# Editing a nanobody against a DUF721 protein

The target was a DUF721 domain-containing protein from Actinomycetota: MTPWQPDPPPDPGPRRLDESLDRLARGIGGPSATALGGVFTRWAEVVGEQVAAHATPLSLASGKLVVSVDHPTWATELRYLQSVVLGRLDEAVGQGVVRSLEVRVRPR

The starting nanobody, numbered sequentially along its chain, was: EVQLQASGGGLVQAGGSLRLSCAASRSISDFLAMGWYRQAPGKQRELVASIFSSGARFYPDSVKGRFAISRDNAENTVYLQMNSLKPEDTAVYYCNTQDLQLRDFWGQGTQVTVSS

Predicted complex (target, then binder):
Amino acid sequence: MTPWQPDPPPDPGPRRLDESLDRLARGIGGPSATALGGVFTRWAEVVGEQVAAHATPLSLASGKLVVSVDHPTWATELRYLQSVVLGRLDEAVGQGVVRSLEVRVRPR
Amino acid sequence: EVQLQASGGGLVQAGGSLRLSCAASRSISDFLAMGWYRQAPGKQRELVASIFSSGARFYPDSVKGRFAISRDNAENTVYLQMNSLKPEDTAVYYCNTQDLQLRDFWGQGTQVTVSS
């Protein structure tokens, strides 16, 4: 399904992955780019229909998901619901892939 | 589990008005948001009104100024007042709620038909 895995990784490493190498790969367009695709594709499933109608994911970098909302009230609501949103994101795109939520207001 | 019952649909001439009701099986003050969606044959479901727990309301441009959402916490009911109805408003209308765990609940649809 994801275009970033047309074949198995050419060298998944006959050795254990280093934590530092994992962070670097994620930062250079590895799993984080795929994770954002998953967040975007499954957004309404993750946050529900009402939230999805008023909130849109913009970017995911270094574990921080930036979300745009169309009304300041939703910024307040999403900040209160951050732990719930992060928990559902863990289920949808993987534990710890999204670690924080930044909410920005962009009225339509 | 939450049960929602939508009612108030019907046949009306263009320029007319209808009021839809959505009664919830538990207190509507417990929900994050409530709203109305509609779906016409061959089209995707679209949001037409939302009311948040704060009381803030949202409408897309297609119905802004013509539709008004409100709630009555004592009756656990959300209303959609639809004025200046057009044939393009013909659709099945559904109410939806979302709780604080971000779970969606949907009501049965109620048919609104606007004749020219």
């Amino acid at each position: 399904m994801t275009p970033w895995q047309p074949d198995p990784p050419p060298d998944p490493g006959p050795r254990r992955l280093d934590e530092s190498l994992d962070r670097l790969a994620r930062g250079i367009g590895g799993p984080s780019a795929t994770a954002l695709g998953g967040v975007f594709t499954r957004w309404a499933e993750v946050v529900g229909e009402q939230v999805a109608a008023h909130a849109t994911p913009l970017s995911l970098a270094s574990g921080k998901l930036v979300v745009s909302v169309d009304h300041p009230t939703w910024a307040t609501e999403l900040r209160y619901l951050q732990s719930v949103v992060l928990g559902r994101l863990d289920e949808a795109v993987g534990q710890g892939v999204v670690r924080s939520l930044e909410v920005r207001v962009r009225p339509r | 589990e939450v049960q929602l019952q939508a009612s108030g649909g019907g046949l009306v001439q263009a320029g007319g008005s209808l009021r839809l009701s959505c009664a919830a099986s538990r207190s509507i003050s417990d929900f994050l948001a409530m709203g109305w969606y509609r779906q016409a044959p061959g089209k995707q479901r679209e949001l037409v009104a939302s009311i948040f727990s704060s009381g803030a309301r949202f409408y897309p441009d297609s119905v802004k100024g013509r539709f008004a959402i409100s709630r009555d916490n004592a009756e656990n009911t959300v209303y959609l007042q639809m004025n200046s109805l057009k044939p393009e408003d013909t659709a099945v209308y559904y109410c939806n709620t979302q709780d604080l765990q971000l779970r969606d609940f949907w009501g049965q649809g109620t048919q609104v038909t606007v004749s020219s």

The structures and binding effects described here, however plausible, are computed predictions rather than measurements.

## CDR2 and the region around target Q50

The first variant combined F52→G and F58→V in the binder's CDR2. F52 had rested against target H54 and W74, and F58 against H54. The model suggested that recognition was essentially unaffected, so the starting sequence remained the working design. G52 made no lasting contact, while V58 still reached H54. New framework contacts, including a salt bridge from binder R45 to target E49, may have offset the loss.

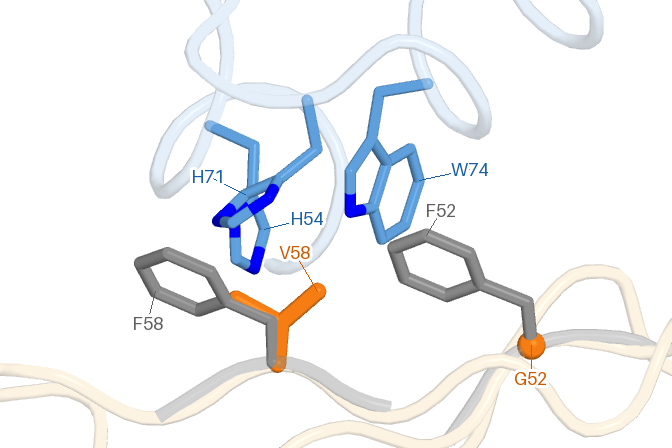
F52→G and F58→V near target H54, H71 and W74, with the old binder laid onto the new pose; old side chains are gray, new ones orange and target residues blue. Throughout, dashed lines are the polar contacts of just the one model drawn; the text follows the consensus of the predictions, so the two can differ.

N96→T changed a CDR3 residue that hydrogen-bonded to target Q50. The takeaway was that predicted binding held steady, and the edit was not kept. T96 leaned against Q50 without the bond, which suggested that this bond was replaceable.

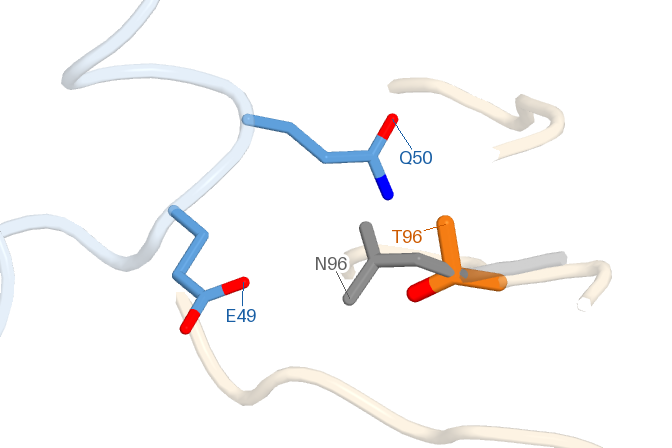
N96→T beside target E49 and Q50.

F52→L returned to the ring lying against target H54 and W74. With this edit, predicted binding came out far stronger, and the variant became the working design. L52 touched only W74, while binder F58 gained target H71. Leucine may have fitted more comfortably than phenylalanine while providing packing that glycine could not. The R45 salt bridge appeared again, but both neutral variants had it too.

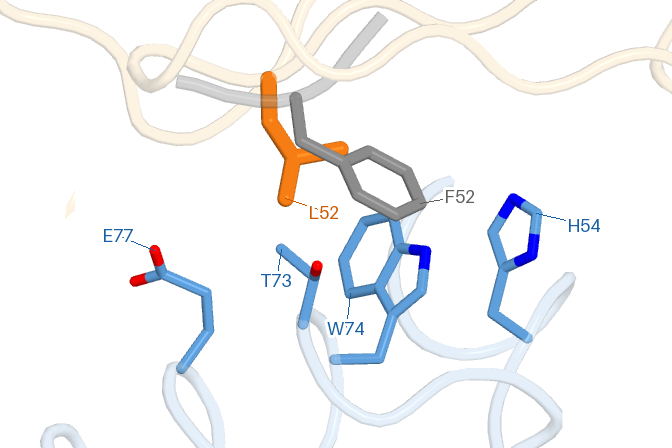
F52→L among target H54, T73, W74 and E77.

## The CDR3 tip and the neighbouring loops

L102→I altered the CDR3 residue nestled among target V47, V84, V85 and R88. This variant was a weaker predicted hit than the working design and was dropped. I102 kept those partners, added target L81 and formed a backbone hydrogen bond to R88, so lost contacts did not explain the result. Isoleucine branches closer to the backbone, which may have strained the fit.

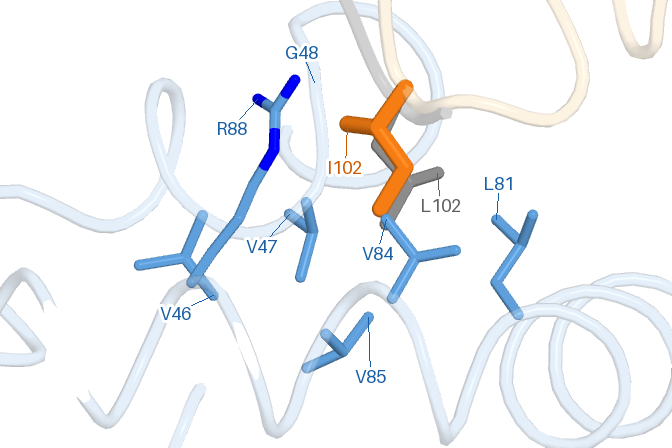
L102→I among target V47, L81, V84, V85 and R88.

D30→S changed a CDR1 residue with no persistent target contact. The model suggested no real effect on recognition, and D30 stayed. Serine made no lasting contact either, so the charge here probably mattered little.

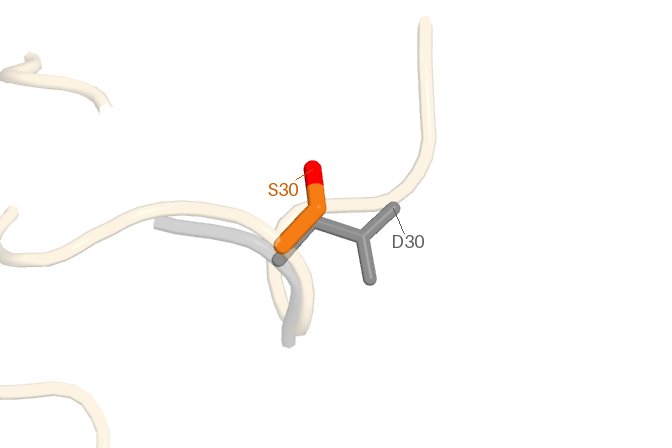
D30→S, with no target residue close enough to draw.

The next variant paired L52→F with F58→G. L52 had touched target W74, and F58 had spanned H54, H71 and W74. Predicted binding deteriorated sharply, and both edits were discarded. F52 regained its original partners, while G58 lost steady contact. Reversing the helpful leucine edit probably explained much of the drop, leaving the cost of removing F58 uncertain.

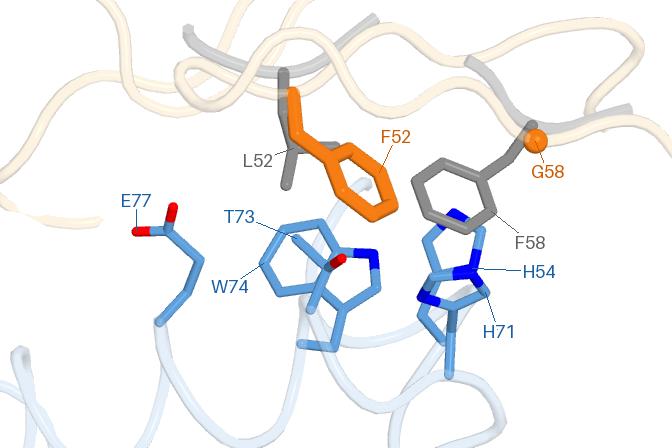
L52→F and F58→G near target H54, H71 and W74.

L100→S replaced a CDR3 residue that only grazed target L81 and V84. With serine, predicted binding came out weaker, so leucine was retained. S100 grazed the same residues, and the contacts offered little explanation. A larger side chain might have supported the loop or shielded the nonpolar surface nearby.

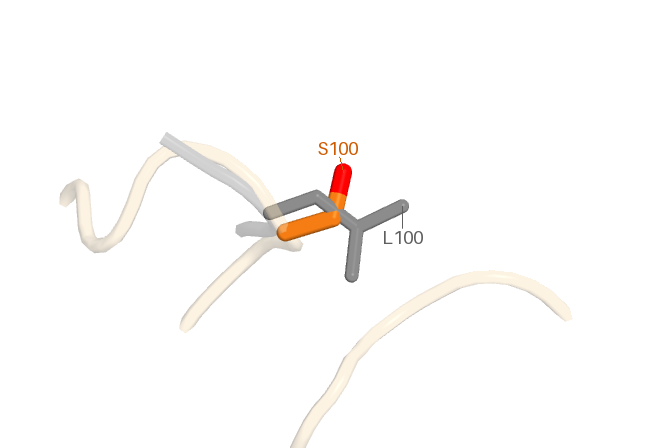
L100→S, with no target residue near enough to be shown.

N96→H and L100→Y came together, changing a hydrogen-bond partner of target Q50 and the residue skimming target L81 and V84. The variant was a stronger predicted hit and became the working design. H96 both bonded to Q50 and pressed against it, and binder Y37 also met Q50, although binder S50 lost its bond there. Y100 remained peripheral. Closer packing around Q50 was a plausible cause, but neither edit was tested alone.

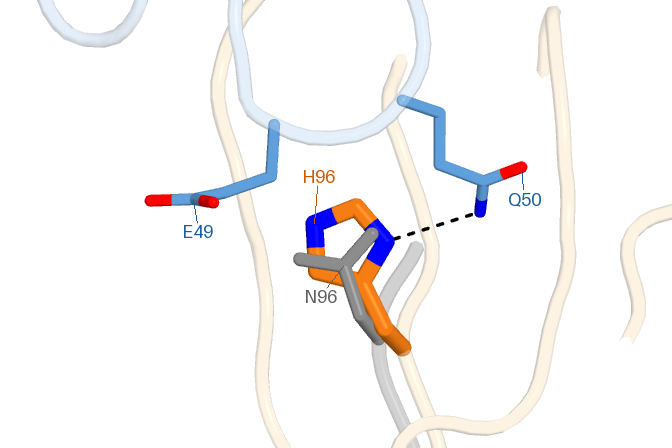
N96→H beside target E49 and Q50.

F31→L changed another CDR1 residue without a stable target partner. The model suggested that recognition stayed much the same, and the edit was left behind. L31 found no partner either, and binder A33 lost contact with target Q50 at no evident cost.

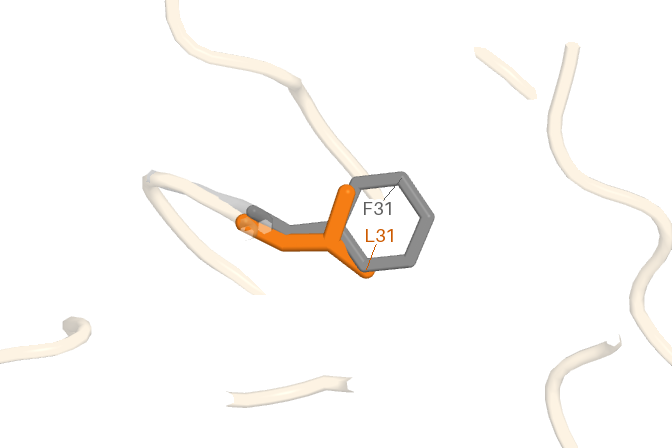
F31→L, with no target residue within drawing range.

## CDR3 against target G48, E49 and the hydrophobic patch

T97→K was combined with D104→L. T97 had no steady contact, whereas D104 lay against target G48 and E49 and hydrogen-bonded to the E49 backbone, despite the neighbouring like charge. Predicted binding deteriorated, and the pair was rejected. K97 found no partner, L104 merely brushed G48, and binder Q98 lost its bonds to the backbone of target Q50 and V51. Disruption of this polar network was a likely cause, though either edit could have contributed.

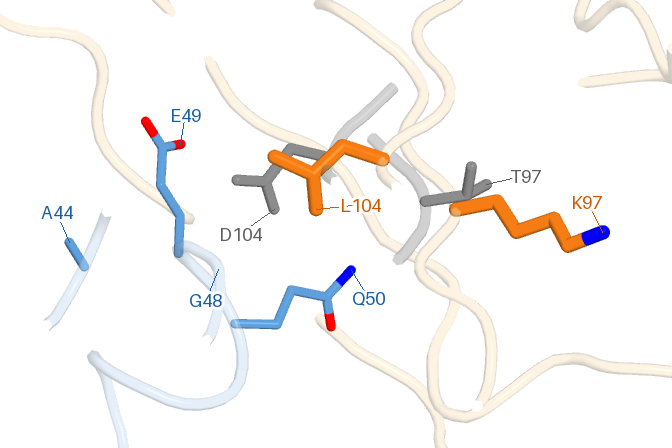
T97→K and D104→L near target G48, E49 and Q50.

Q98→L and L102→M followed. Q98 had touched target G48 and bonded to the backbone of V47, Q50 and V51, while L102 sat among target V47, V84, V85 and R88. With these edits, predicted binding came out weaker, and neither was kept. L98 retained only the G48 contact, since its side chain cannot hydrogen-bond. M102 exchanged R88 for L81, and binder L32 and A33 lost contacts. Either the missing bonds or methionine's different shape could have been responsible.

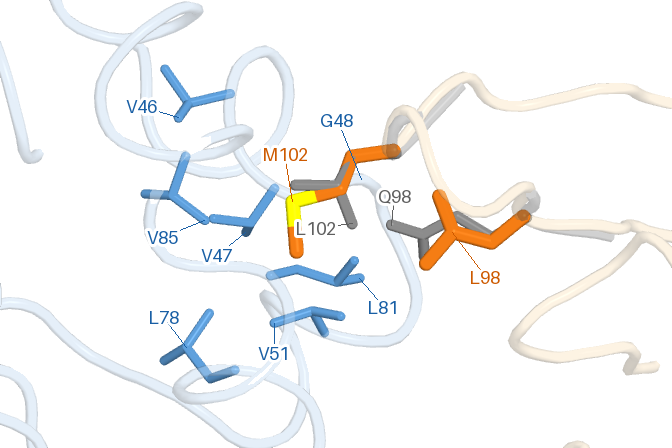
Q98→L and L102→M near target V47, G48, V51, L81 and V85.

L102→N put an amide in place of the leucine that met target V47, V84, V85 and R88. This was a far weaker predicted hit and was set aside. The model could not place the binder reliably, so no new contacts could be trusted. Burying a polar group against valines probably cost water interactions that the patch could not repay.

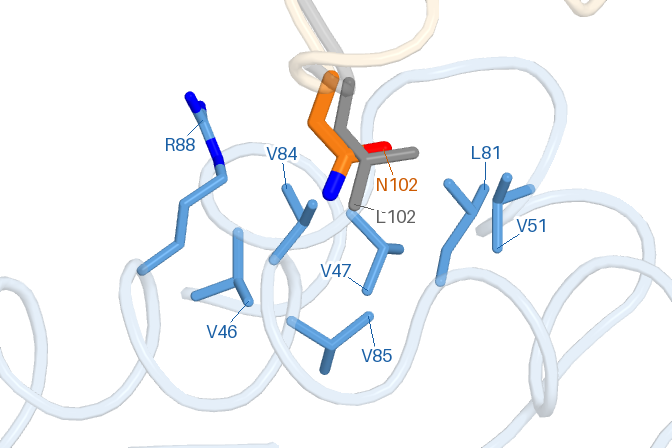
L102→N near target V47, V84, V85 and R88, with the variant laid onto the earlier design's pose.

D104→R reversed the charge of the residue beside target G48 and E49. The model suggested that this greatly hindered recognition, so D104 stayed. R104 formed a salt bridge with E49 and bonded to the target E45 backbone, but it lost the E49 backbone bond and approached positively charged target R88. Binder L102 also lost target V85. Repulsion and disturbed packing apparently outweighed the new salt bridge.

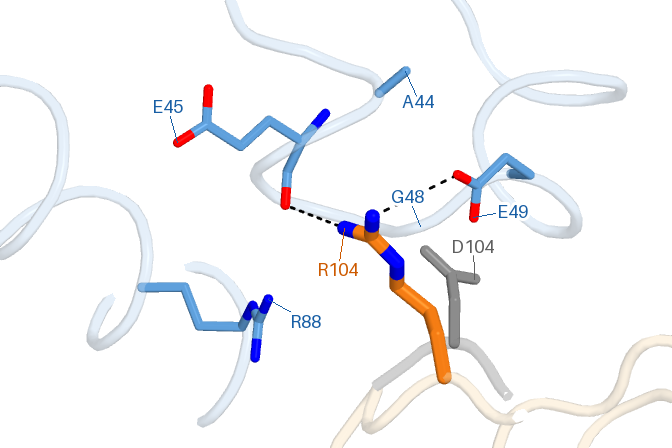
D104→R among target E45, G48, E49 and R88.

D104→N removed the charge while roughly preserving the shape that fitted against target G48 and E49. Here, predicted binding deteriorated, and the working design was unchanged. N104 still bonded to the E49 backbone, but the G48 contact disappeared, as did a backbone bond from binder Q101 to target R88. Taken together, the edits at 104 suggested that aspartate's negative charge was useful, perhaps because R88 was nearby.

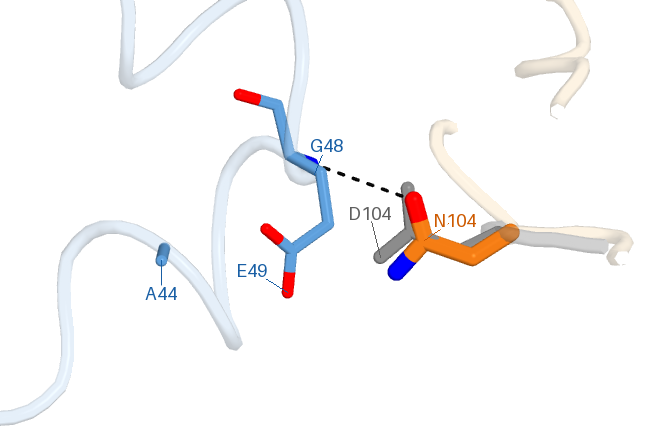
D104→N beside target A44, G48 and E49.

## The surface around target Q50, T73 and W74

A33→V in CDR1 was paired with Q98→N. A33 had touched target Q50, and Q98 had met target G48 and bonded to the V47, Q50 and V51 backbone. With both edits, predicted binding came out stronger, giving a new working design. V33 reached target W74 as well as Q50, while the shorter N98 kept only the G48 contact and the Q50 backbone bond. Binder S50 and the H96 backbone gained bonds to Q50, and L52 reached target T73. The pair may have seated the binder more snugly, but their contributions could not be separated.

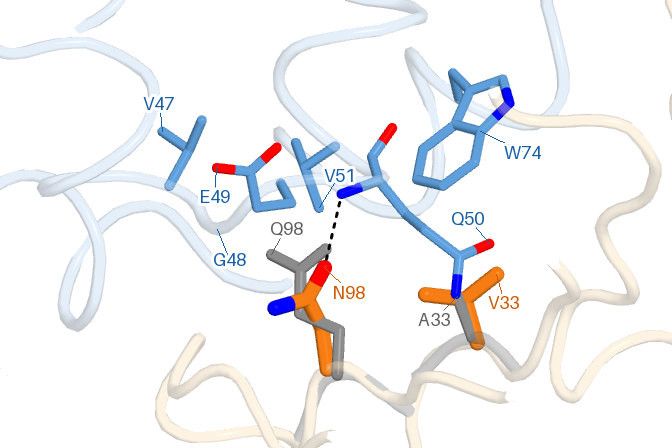
A33→V and Q98→N near target G48, Q50 and W74, with the old binder laid onto the new pose.

A56→T and F58→L changed two CDR2 residues. A56 had skimmed target T73, and F58 had covered target H54, H71 and W74. The variant was a comparable predicted hit and was not adopted. T56 touched and hydrogen-bonded to T73, while L58 kept both histidines but lost W74, which binder L32 now reached. Gains and losses may have cancelled.

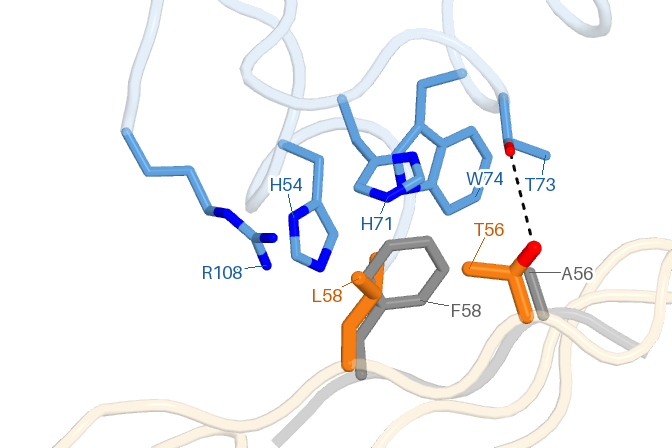
A56→T and F58→L near target H54, H71, T73 and W74.

A56→T was then tried alone, again replacing the alanine at the fringe of target T73. The model suggested that recognition was about unchanged, and alanine remained. T56 only brushed target H71 and T73, without the hydrogen bond, so that bond seemed an unreliable feature of this edge position.

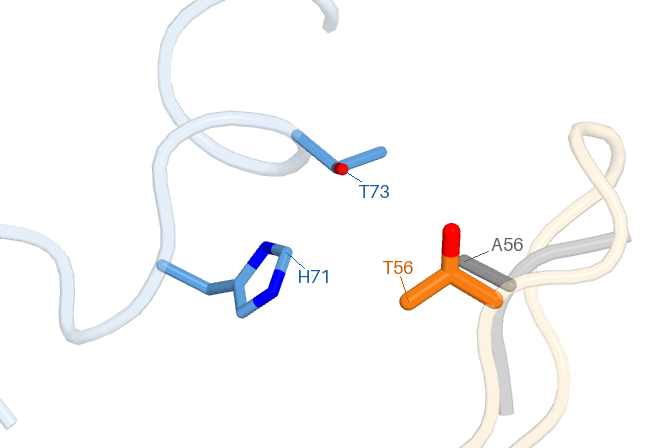
A56→T beside target H71 and T73.

V33→T swapped a methyl for a hydroxyl on the residue touching target Q50 and W74. The takeaway was that predicted binding deteriorated, so valine stayed. T33 kept both contacts and added a hydrogen bond to Q50, while binder L47 lost its Q50 contact. Because the two side chains are similar in shape, the likely cost was polarity beside the tryptophan ring.

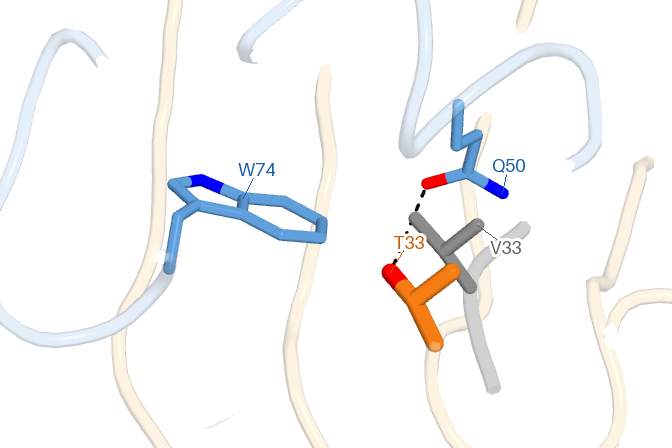
V33→T beside target Q50 and W74.

## The whole interface

The best design carried A33→V, F52→L, N96→H, Q98→N and L100→Y. It was predicted to bind far better than the start, with a confidently modelled interface.

Its sequence was: EVQLQASGGGLVQAGGSLRLSCAASRSISDFLVMGWYRQAPGKQRELVASILSSGARFYPDSVKGRFAISRDNAENTVYLQMNSLKPEDTAVYYCHTNDYQLRDFWGQGTQVTVSS

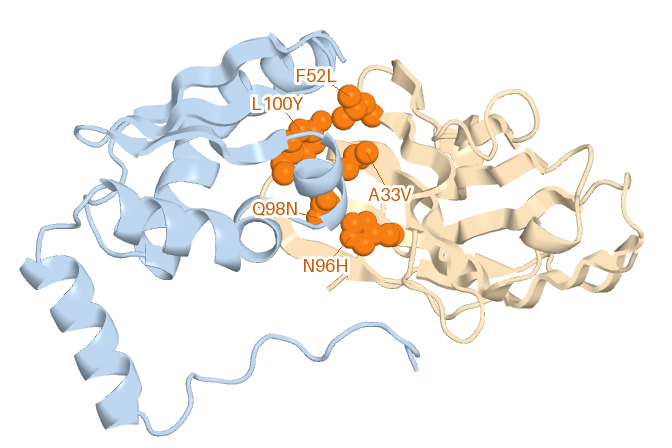
The final complex, with the target pale blue, the binder pale orange and side chains that differ from the start as orange spheres.

The predictions favored nonpolar side chains of particular shapes at two sites. Against target V47, V84, V85 and R88, leucine at binder position 102 did best, and even isoleucine fell short. Against target W74, they favored leucine at 52 and valine at 33, with F58 alongside, although position 58 seemed more tolerant.

The target stretch from G48 to Q50 called for polar partners. In the best design, binder S50 and H96 bonded to Q50, N98 to its backbone and D104 to the E49 backbone. Position 100 appeared to prefer bulk, with tyrosine finally resting against target Y80, while edits at 30, 31 and 56 made little difference.

The predictions argued against polar replacements at 33 and 102, serine at 100, and removing or reversing the charge at 104. An added hydrogen bond or salt bridge did not by itself improve predicted binding: the side chain also had to suit its surroundings in shape, polarity and charge.